Changing a nanobody against an XRE family transcriptional regulator

The target is an XRE family transcriptional regulator from an unclassified Mesorhizobium: MQSTDIIDTVNAVLRSTRTRQRELAEFCRVTQGHVSKVLSRKVPPSAGLEADLADWLVKADSTATASGSELEEAMSRLRNAPEEHRMHILHILNNLSALV

The starting nanobody, numbered sequentially along the chain: QVQLVETGGGLVQAGGSLRLSCVASGGSSSNIGIGWFRQAPGKERDFVAGILERLGATYYQDSVKGRFTISRDNAKNTVYLQMNSLKPEDTAVYYCKAILRDEFNPDAFYPVWGRGTLVTVSS

Predicted complex (target, then binder):
Amino acid sequence: MQSTDIIDTVNAVLRSTRTRQRELAEFCRVTQGHVSKVLSRKVPPSAGLEADLADWLVKADSTATASGSELEEAMSRLRNAPEEHRMHILHILNNLSALV
Amino acid sequence: QVQLVETGGGLVQAGGSLRLSCVASGGSSSNIGIGWFRQAPGKERDFVAGILERLGATYYQDSVKGRFTISRDNAKNTVYLQMNSLKPEDTAVYYCKAILRDEFNPDAFYPVWGRGTLVTVSS
Repeated sequence: MQSTDIIDTVNAVLRSTRTRQRELAEFCRVTQGHVSKVLSRKVPPSAGLEADLADWLVKADSTATASGSELEEAMSRLRNAPEEHRMHILHILNNLSALV
Repeated sequence: QVQLVETGGGLVQAGGSLRLSCVASGGSSSNIGIGWFRQAPGKERDFVAGILERLGATYYQDSVKGRFTISRDNAKNTVYLQMNSLKPEDTAVYYCKAILRDEFNPDAFYPVWGRGTLVTVSS
């Protein structure tokens, strides 16, 4: 079973959100060099840094928007939806478009 | 205003198990994540485990991974921490923490803490 520790999770979320390490370093109030060493496991994070990484993960998750590939995958599923569901899907899409 | 209440703490022998619960009440859907922290006597409050609201990914402090499992029951607005293979060094007050998005400034976030529940692991 693969590791589920916070460092692996931070690295995965940085990649998926295309966030620069500099931005993470600014959030955590540490240097980018220190963040780089922690994320490459050259040094362990302090308790304070782990807490900041945990906070960052929650905020990054809450502000993530659908990526281009996520949107395309969703559209593909909608195009392939069973015919009996298409009126519900259209209704949902119309409600979402009213938010723009 | 969101309130967090932890339950499930107590005294347990080393090697035993406990399940902690954190029930969120009040407030709104502005809660964007809940995690667990702990504070041993004379030490700082340390991260233990978290769960991401949107992705559902779980993540752990290295010393507890493989022994602790965080989970969420959305119907009950409850986050759990299953603690197995407990060791005396796990003795601490356990706190749940929520991060909330400000209703009027969506770029502002603030933490809410529970009052804590004591876990004592005897040798």

Every structure and binding outcome here is computed, not measured.

1. Q: Is changing the binder's leucine 52 to methionine, in CDR2, likely to make it stickier? A: No, likely unchanged. Leu52 rests against target Leu57, Val58 and Asp61. Flexible methionine trades Val58 for Val13, apparently an even exchange of nonpolar contact. The starting design remains the current lead.

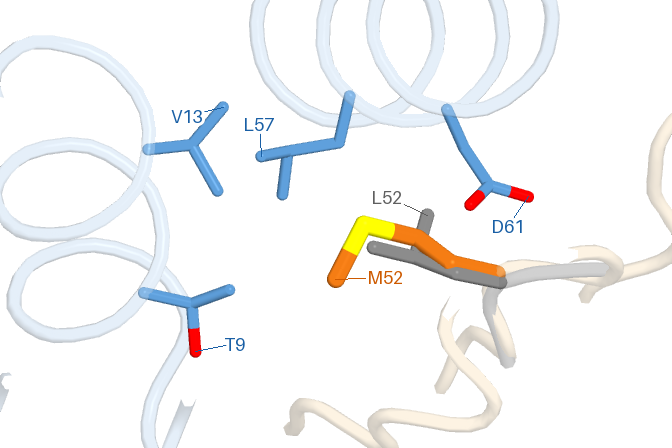
Leucine 52 to methionine, overlaid near target Val13, Leu57 and Asp61, with the old side chain gray, the new one orange and the target blue. In every panel, a dashed line is a polar contact in that particular model; the text counts only contacts that most of the models share.

2. Q: How do threonine 58 to glutamate (CDR2) and arginine 101 to glutamine (CDR3) fare together against the current lead? A: About equally, by prediction. Either residue at 58 only grazes the target. Gln101 loses arginine's hydrogen bond to target Ser62, suggesting that bond matters little. Neither change is kept.

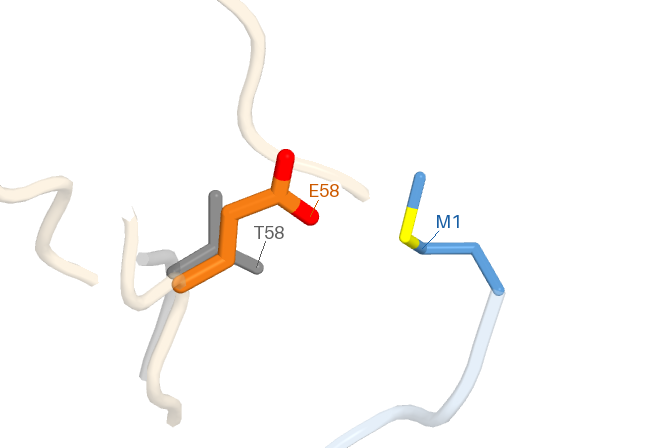
Threonine 58 to glutamate, near target Met1.

3. Q: How is predicted binding affected by threonine 58 to leucine with isoleucine 99 to tryptophan, in CDR3? A: Positively. Leu58 gains nonpolar contact with target Met1. Ile99 touched only target Val58, while the larger tryptophan also covers Ala54 and hydrogen-bonds to Asp55. The binder's framework Glu44 also bonds to the backbone of target Gly48. Either change could be responsible, and both enter the current lead.

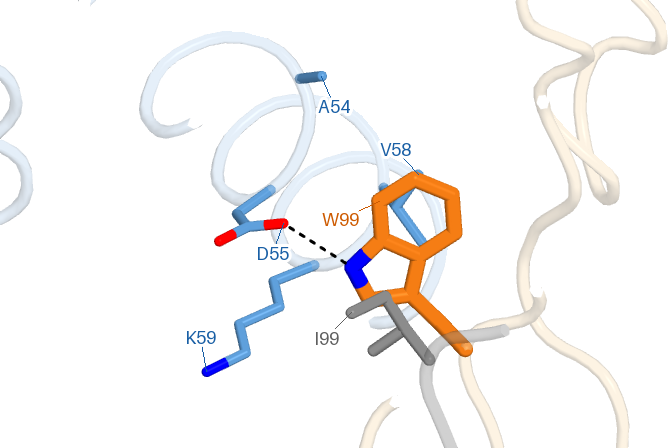
Isoleucine 99 to tryptophan, beside target Ala54, Asp55, Val58 and Lys59.

4. Q: Does leucine 52 to phenylalanine do anything to predicted binding? A: Yes, it weakens it. The ring meets the same target residues, Leu57, Val58 and Asp61, but the binder shifts and its Ile32 leaves target Val58 and Ser62. The site probably accommodates a rigid ring poorly. Leucine stays.

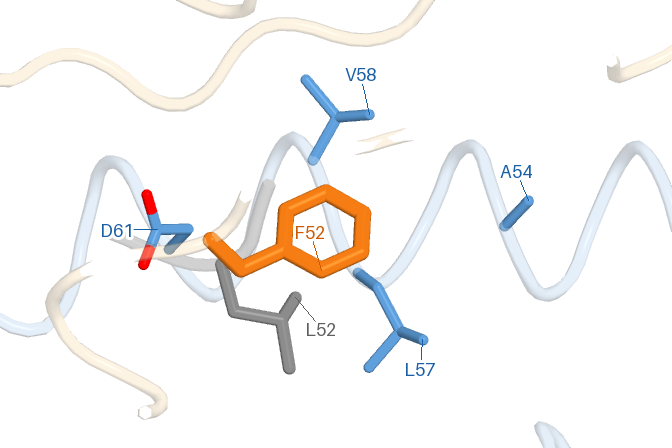
Leucine 52 to phenylalanine, overlaid near target Ala54, Leu57, Val58 and Asp61.

5. Q: Does leucine 55 to lysine (CDR2), with arginine 101 to leucine, weaken predicted binding? A: Yes, greatly. Leu55 lay against target Asp61, while Arg101 only brushed Ser62. Lysine might seem suited to an aspartate, but no reliable complex emerges, so contacts cannot explain the loss. Both changes are dropped.

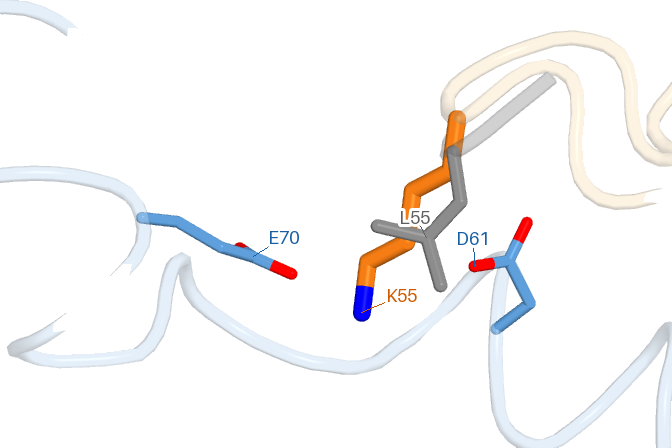
Leucine 55 to lysine, placed on the earlier pose near target Asp61 and Glu70.

6. Q: Should I expect lysine 97 to tyrosine and phenylalanine 109 to asparagine, both in CDR3, to leave binding intact? A: No, expect it to get much worse. Lys97 formed a salt bridge with target Asp55, and Phe109 leaned on Lys59. The variant cannot be placed confidently. Losing the charge, the ring or both may be why, and neither change is kept.

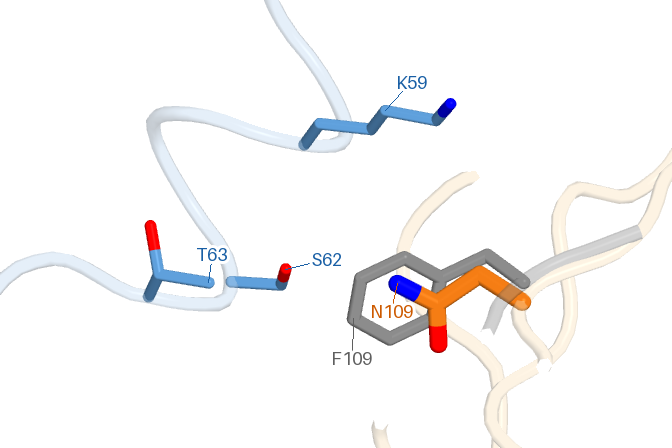
Phenylalanine 109 to asparagine, placed on the earlier pose near target Lys59, Ser62 and Thr63.

7. Q: Is tyrosine 59 to lysine (CDR2), with arginine 101 to lysine, likely to make the binder stickier? A: No, likely far less sticky, with no dependable pose. Tyr59 covered target Ile6, Thr9 and Leu57, a largely nonpolar patch ill suited to a charge. That makes it a likelier cause than the conservative change at 101, though neither is isolated. The current lead stands.

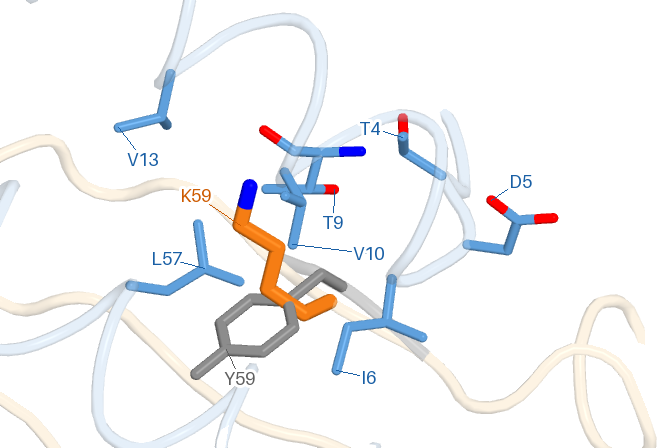
Tyrosine 59 to lysine, placed on the earlier pose near target Ile6, Thr9, Val13 and Leu57.

8. Q: How does alanine 57 to isoleucine, in CDR2, fare against the current lead? A: It is predicted to fare better. Alanine made no lasting contact, whereas isoleucine reaches target Thr9, probably filling unused space. The backbone of binder Glu53 also bonds to target Asp61, although Glu44 loses its bond to Gly48. Ile57 joins the current lead.

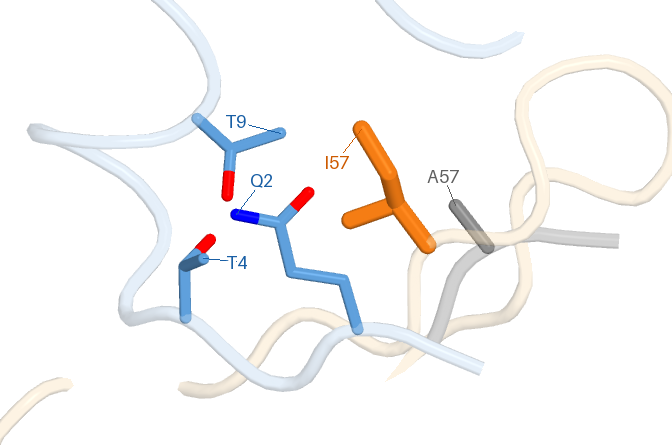
Alanine 57 to isoleucine, near target Gln2, Thr4 and Thr9.

9. Q: How is predicted binding affected by leucine 52 to isoleucine with glutamate 53 to leucine, both in CDR2? A: Very negatively. The pose moves, Ile52 loses target Val58, and the backbones of binder residues 53 and 55 release target Asp61. Isoleucine branches closer to the backbone than leucine and may distort the loop, but Leu53 could contribute too. Both are discarded.

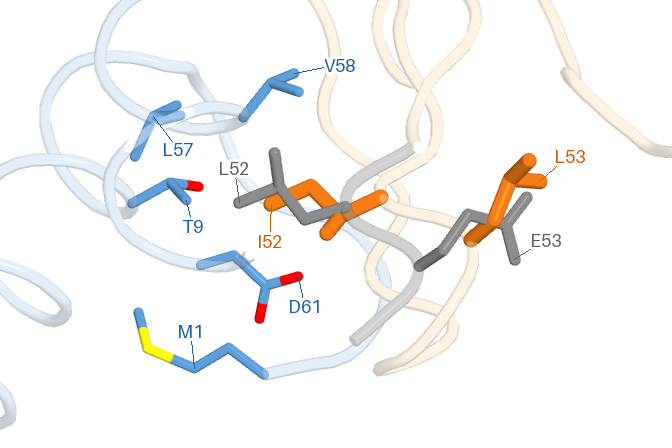
Leucine 52 to isoleucine and glutamate 53 to leucine, near target Leu57, Val58 and Asp61.

10. Q: Does glycine 33 to proline (CDR1), with glycine 56 to arginine (CDR2), do anything to predicted binding? A: Yes, it strengthens it. Pro33 settles on target Val58, which glycine scarcely reached, and Arg56 keeps the backbone bond to target Gln2. Binder Leu55 gains target Val13 and Phe109 gains Val58 and Ser62, while Ile32 loses both and Leu52 loses Val58. Replacing flexible glycines may steady the loops, though the credit cannot be divided. Both enter the current lead.

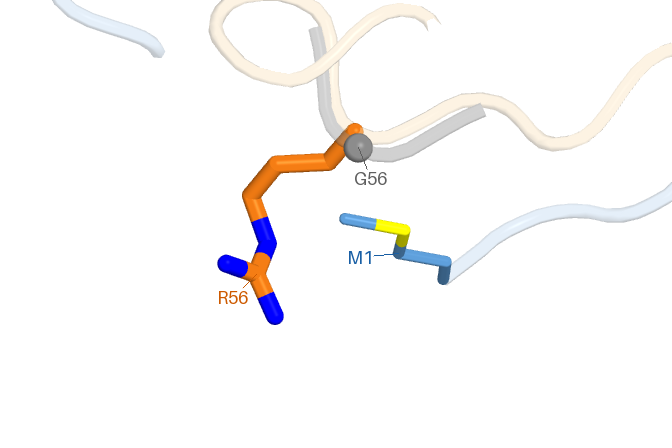
Glycine 56 to arginine, near target Met1.

11. Q: Does leucine 58 to threonine, with arginine 101 to glutamate, weaken predicted binding? A: No, it looks unaffected. Thr58 keeps the contact with target Met1 and the backbone pairing with Gln2 and Thr4, adding a hydrogen bond to Gln2. Glu101 gives up the bond to target Ser62. The backbone at 58 seems to matter more than its side chain. The current lead stays.

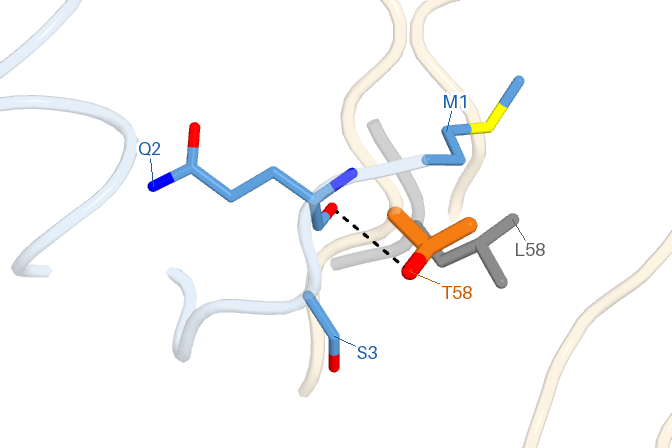
Leucine 58 to threonine, beside target Met1, Gln2 and Ser3.

12. Q: Should I expect tyrosine 59 to leucine, with tryptophan 99 to aspartate, to leave binding intact? A: No, expect a large change for the worse. Leu59 holds target Ile6, Thr9 and Leu57 but misses Ala54. Asp99 also loses Ala54 and puts a negative charge beside target Asp55, where tryptophan offered a hydrogen bond. Repulsion and thinner packing are both plausible causes. Both rings stay.

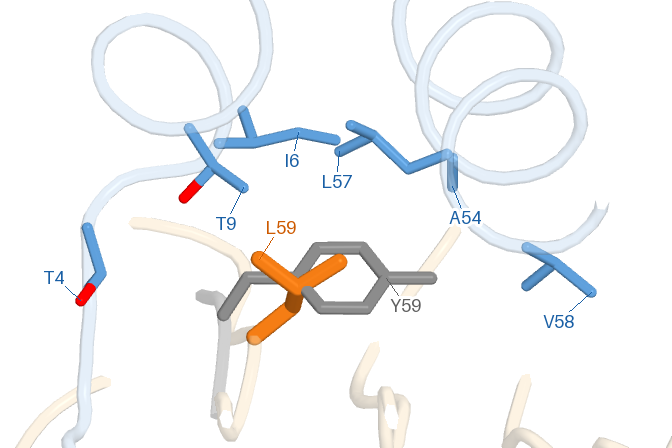
Tyrosine 59 to leucine, near target Ile6, Thr9, Ala54 and Leu57.

13. Q: Is aspartate 107 to isoleucine, in CDR3, likely to make the binder stickier? A: No, likely unchanged. Both side chains merely skim target Lys59, so the charge here seems unimportant. Aspartate stays.

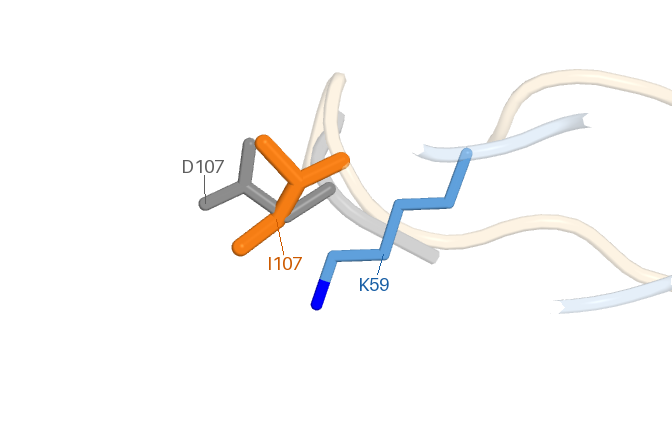
Aspartate 107 to isoleucine, overlaid near target Lys59.

14. Q: How does leucine 52 to glycine, with glutamate 53 to phenylalanine, fare against the current lead? A: Far worse, by prediction. Glycine has no side chain to rest on target Leu57 and Asp61. The binder shifts, and residue 53 leaves Asp61 for target Ala51 and Asp55. The loop appears to lose its seating, and neither change is kept.

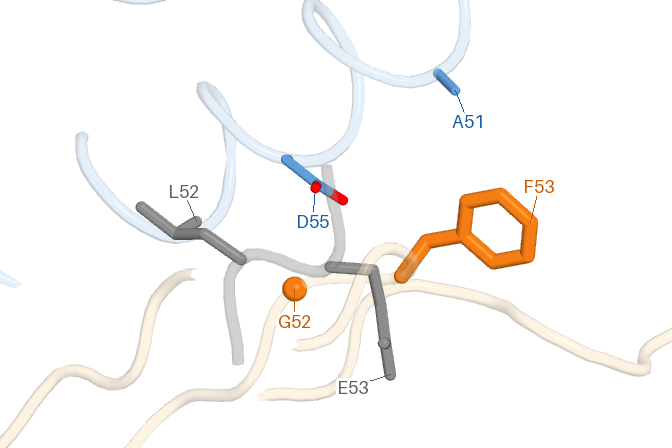
Leucine 52 to glycine and glutamate 53 to phenylalanine, overlaid near target Ala51 and Asp55.

15. Q: How is predicted binding affected by isoleucine 51 to phenylalanine with arginine 54 to phenylalanine, both in CDR2? A: Negatively. Residue 51 loses target Met1. Phe54 keeps the backbone bond to target Asp61 and touches Thr65, but gives up arginine's contacts with Ser62 and Ala64, including a hydrogen bond its ring cannot make. Either loss may matter, and the current lead stands.

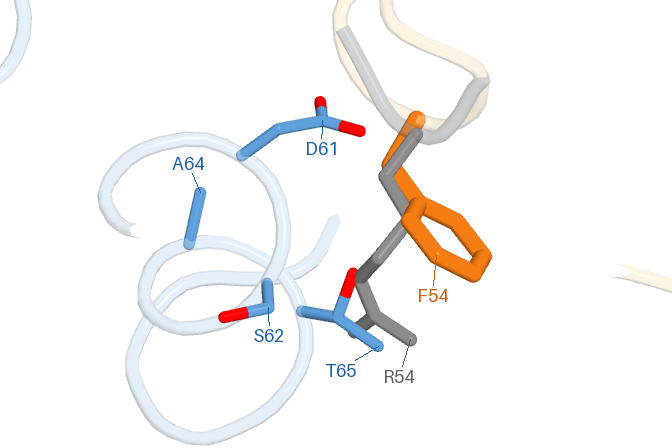
Arginine 54 to phenylalanine, near target Asp61, Ser62, Ala64 and Thr65.

16. Q: Does leucine 52 to isoleucine, with leucine 58 to phenylalanine, do anything to predicted binding? A: Yes, it weakens it sharply. Both positions keep their target partners, so their own contacts do not explain it. Nearby, binder Leu55 loses its hold on target Asp61, although Arg54 gains a salt bridge there. Step 9 also had Ile52 and lost that Leu55 backbone bond, which casts suspicion on isoleucine without isolating it. Both leucines stay.

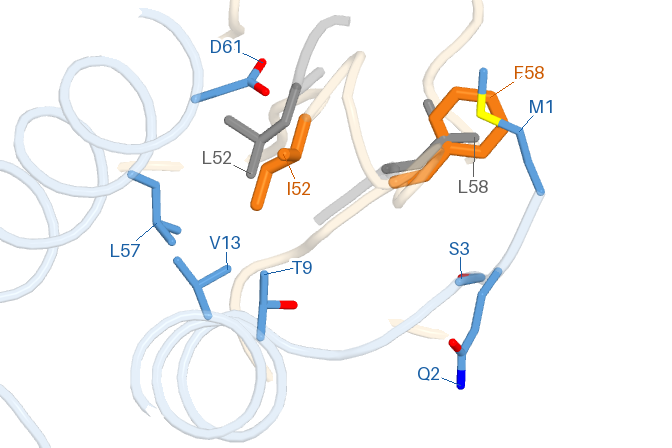
Leucine 58 to phenylalanine and leucine 52 to isoleucine, near target Met1, Gln2, Leu57 and Asp61.

17. Q: Does leucine 52 to methionine weaken predicted binding in the current lead? A: Yes, it does. Methionine again adds target Val13, but now binder Pro33 slides off target Val58 toward Asp61, Ser62 and Thr65, and Arg54 loses its backbone bond to Asp61. The change was neutral in step 1, so its effect seems to depend on the surrounding loops. Leucine stays.

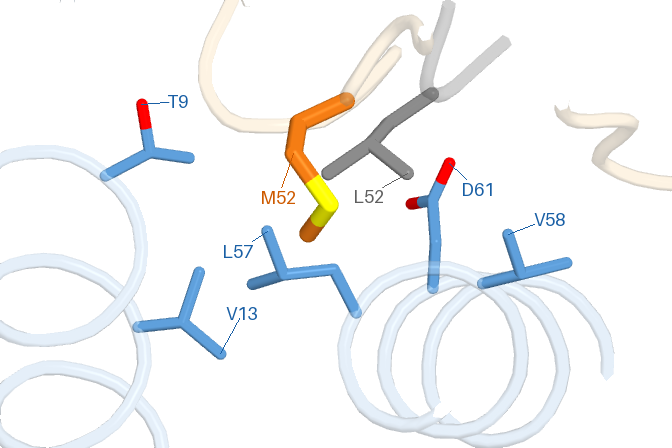
Leucine 52 to methionine, near target Val13, Leu57, Val58 and Asp61.

The best design comes from step 10, carries Pro33, Arg56, Ile57, Leu58 and Trp99, and is predicted to bind far better than the start: QVQLVETGGGLVQAGGSLRLSCVASGGSSSNIPIGWFRQAPGKERDFVAGILERLRILYYQDSVKGRFTISRDNAKNTVYLQMNSLKPEDTAVYYCKAWLRDEFNPDAFYPVWGRGTLVTVSS

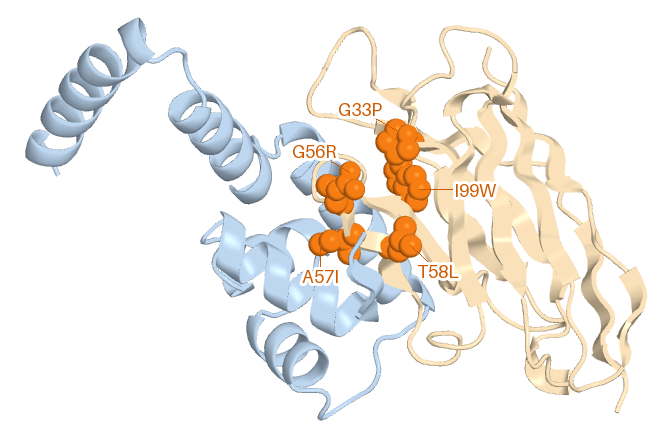
The final complex, with the target pale blue, the binder pale orange and the changed side chains as orange spheres.

The predictions favor a binder that pairs its backbone, at 56, 58 and 60, with the target's Gln2, Thr4 and Ile6, and covers the neighboring helices with nonpolar side chains. That means isoleucine at 57 on target Thr9, tyrosine at 59 over Ile6, Thr9, Ala54 and Leu57, and leucine at 52 against Leu57. Binder Pro33, Trp99 and Phe109 surround target Val58. Among the target's acidic residues, Asp55 suits the binder's Lys97 and Trp99, while Asp61 takes backbone hydrogen bonds from residues 53 to 55.

Binder positions 101 and 107 look tolerant, as does 58 within limits. The predictions argue against replacing Leu52 and, on the evidence of paired changes, against a charge at 59, an acid at 99, or anything that pulls CDR2 away from target Asp61.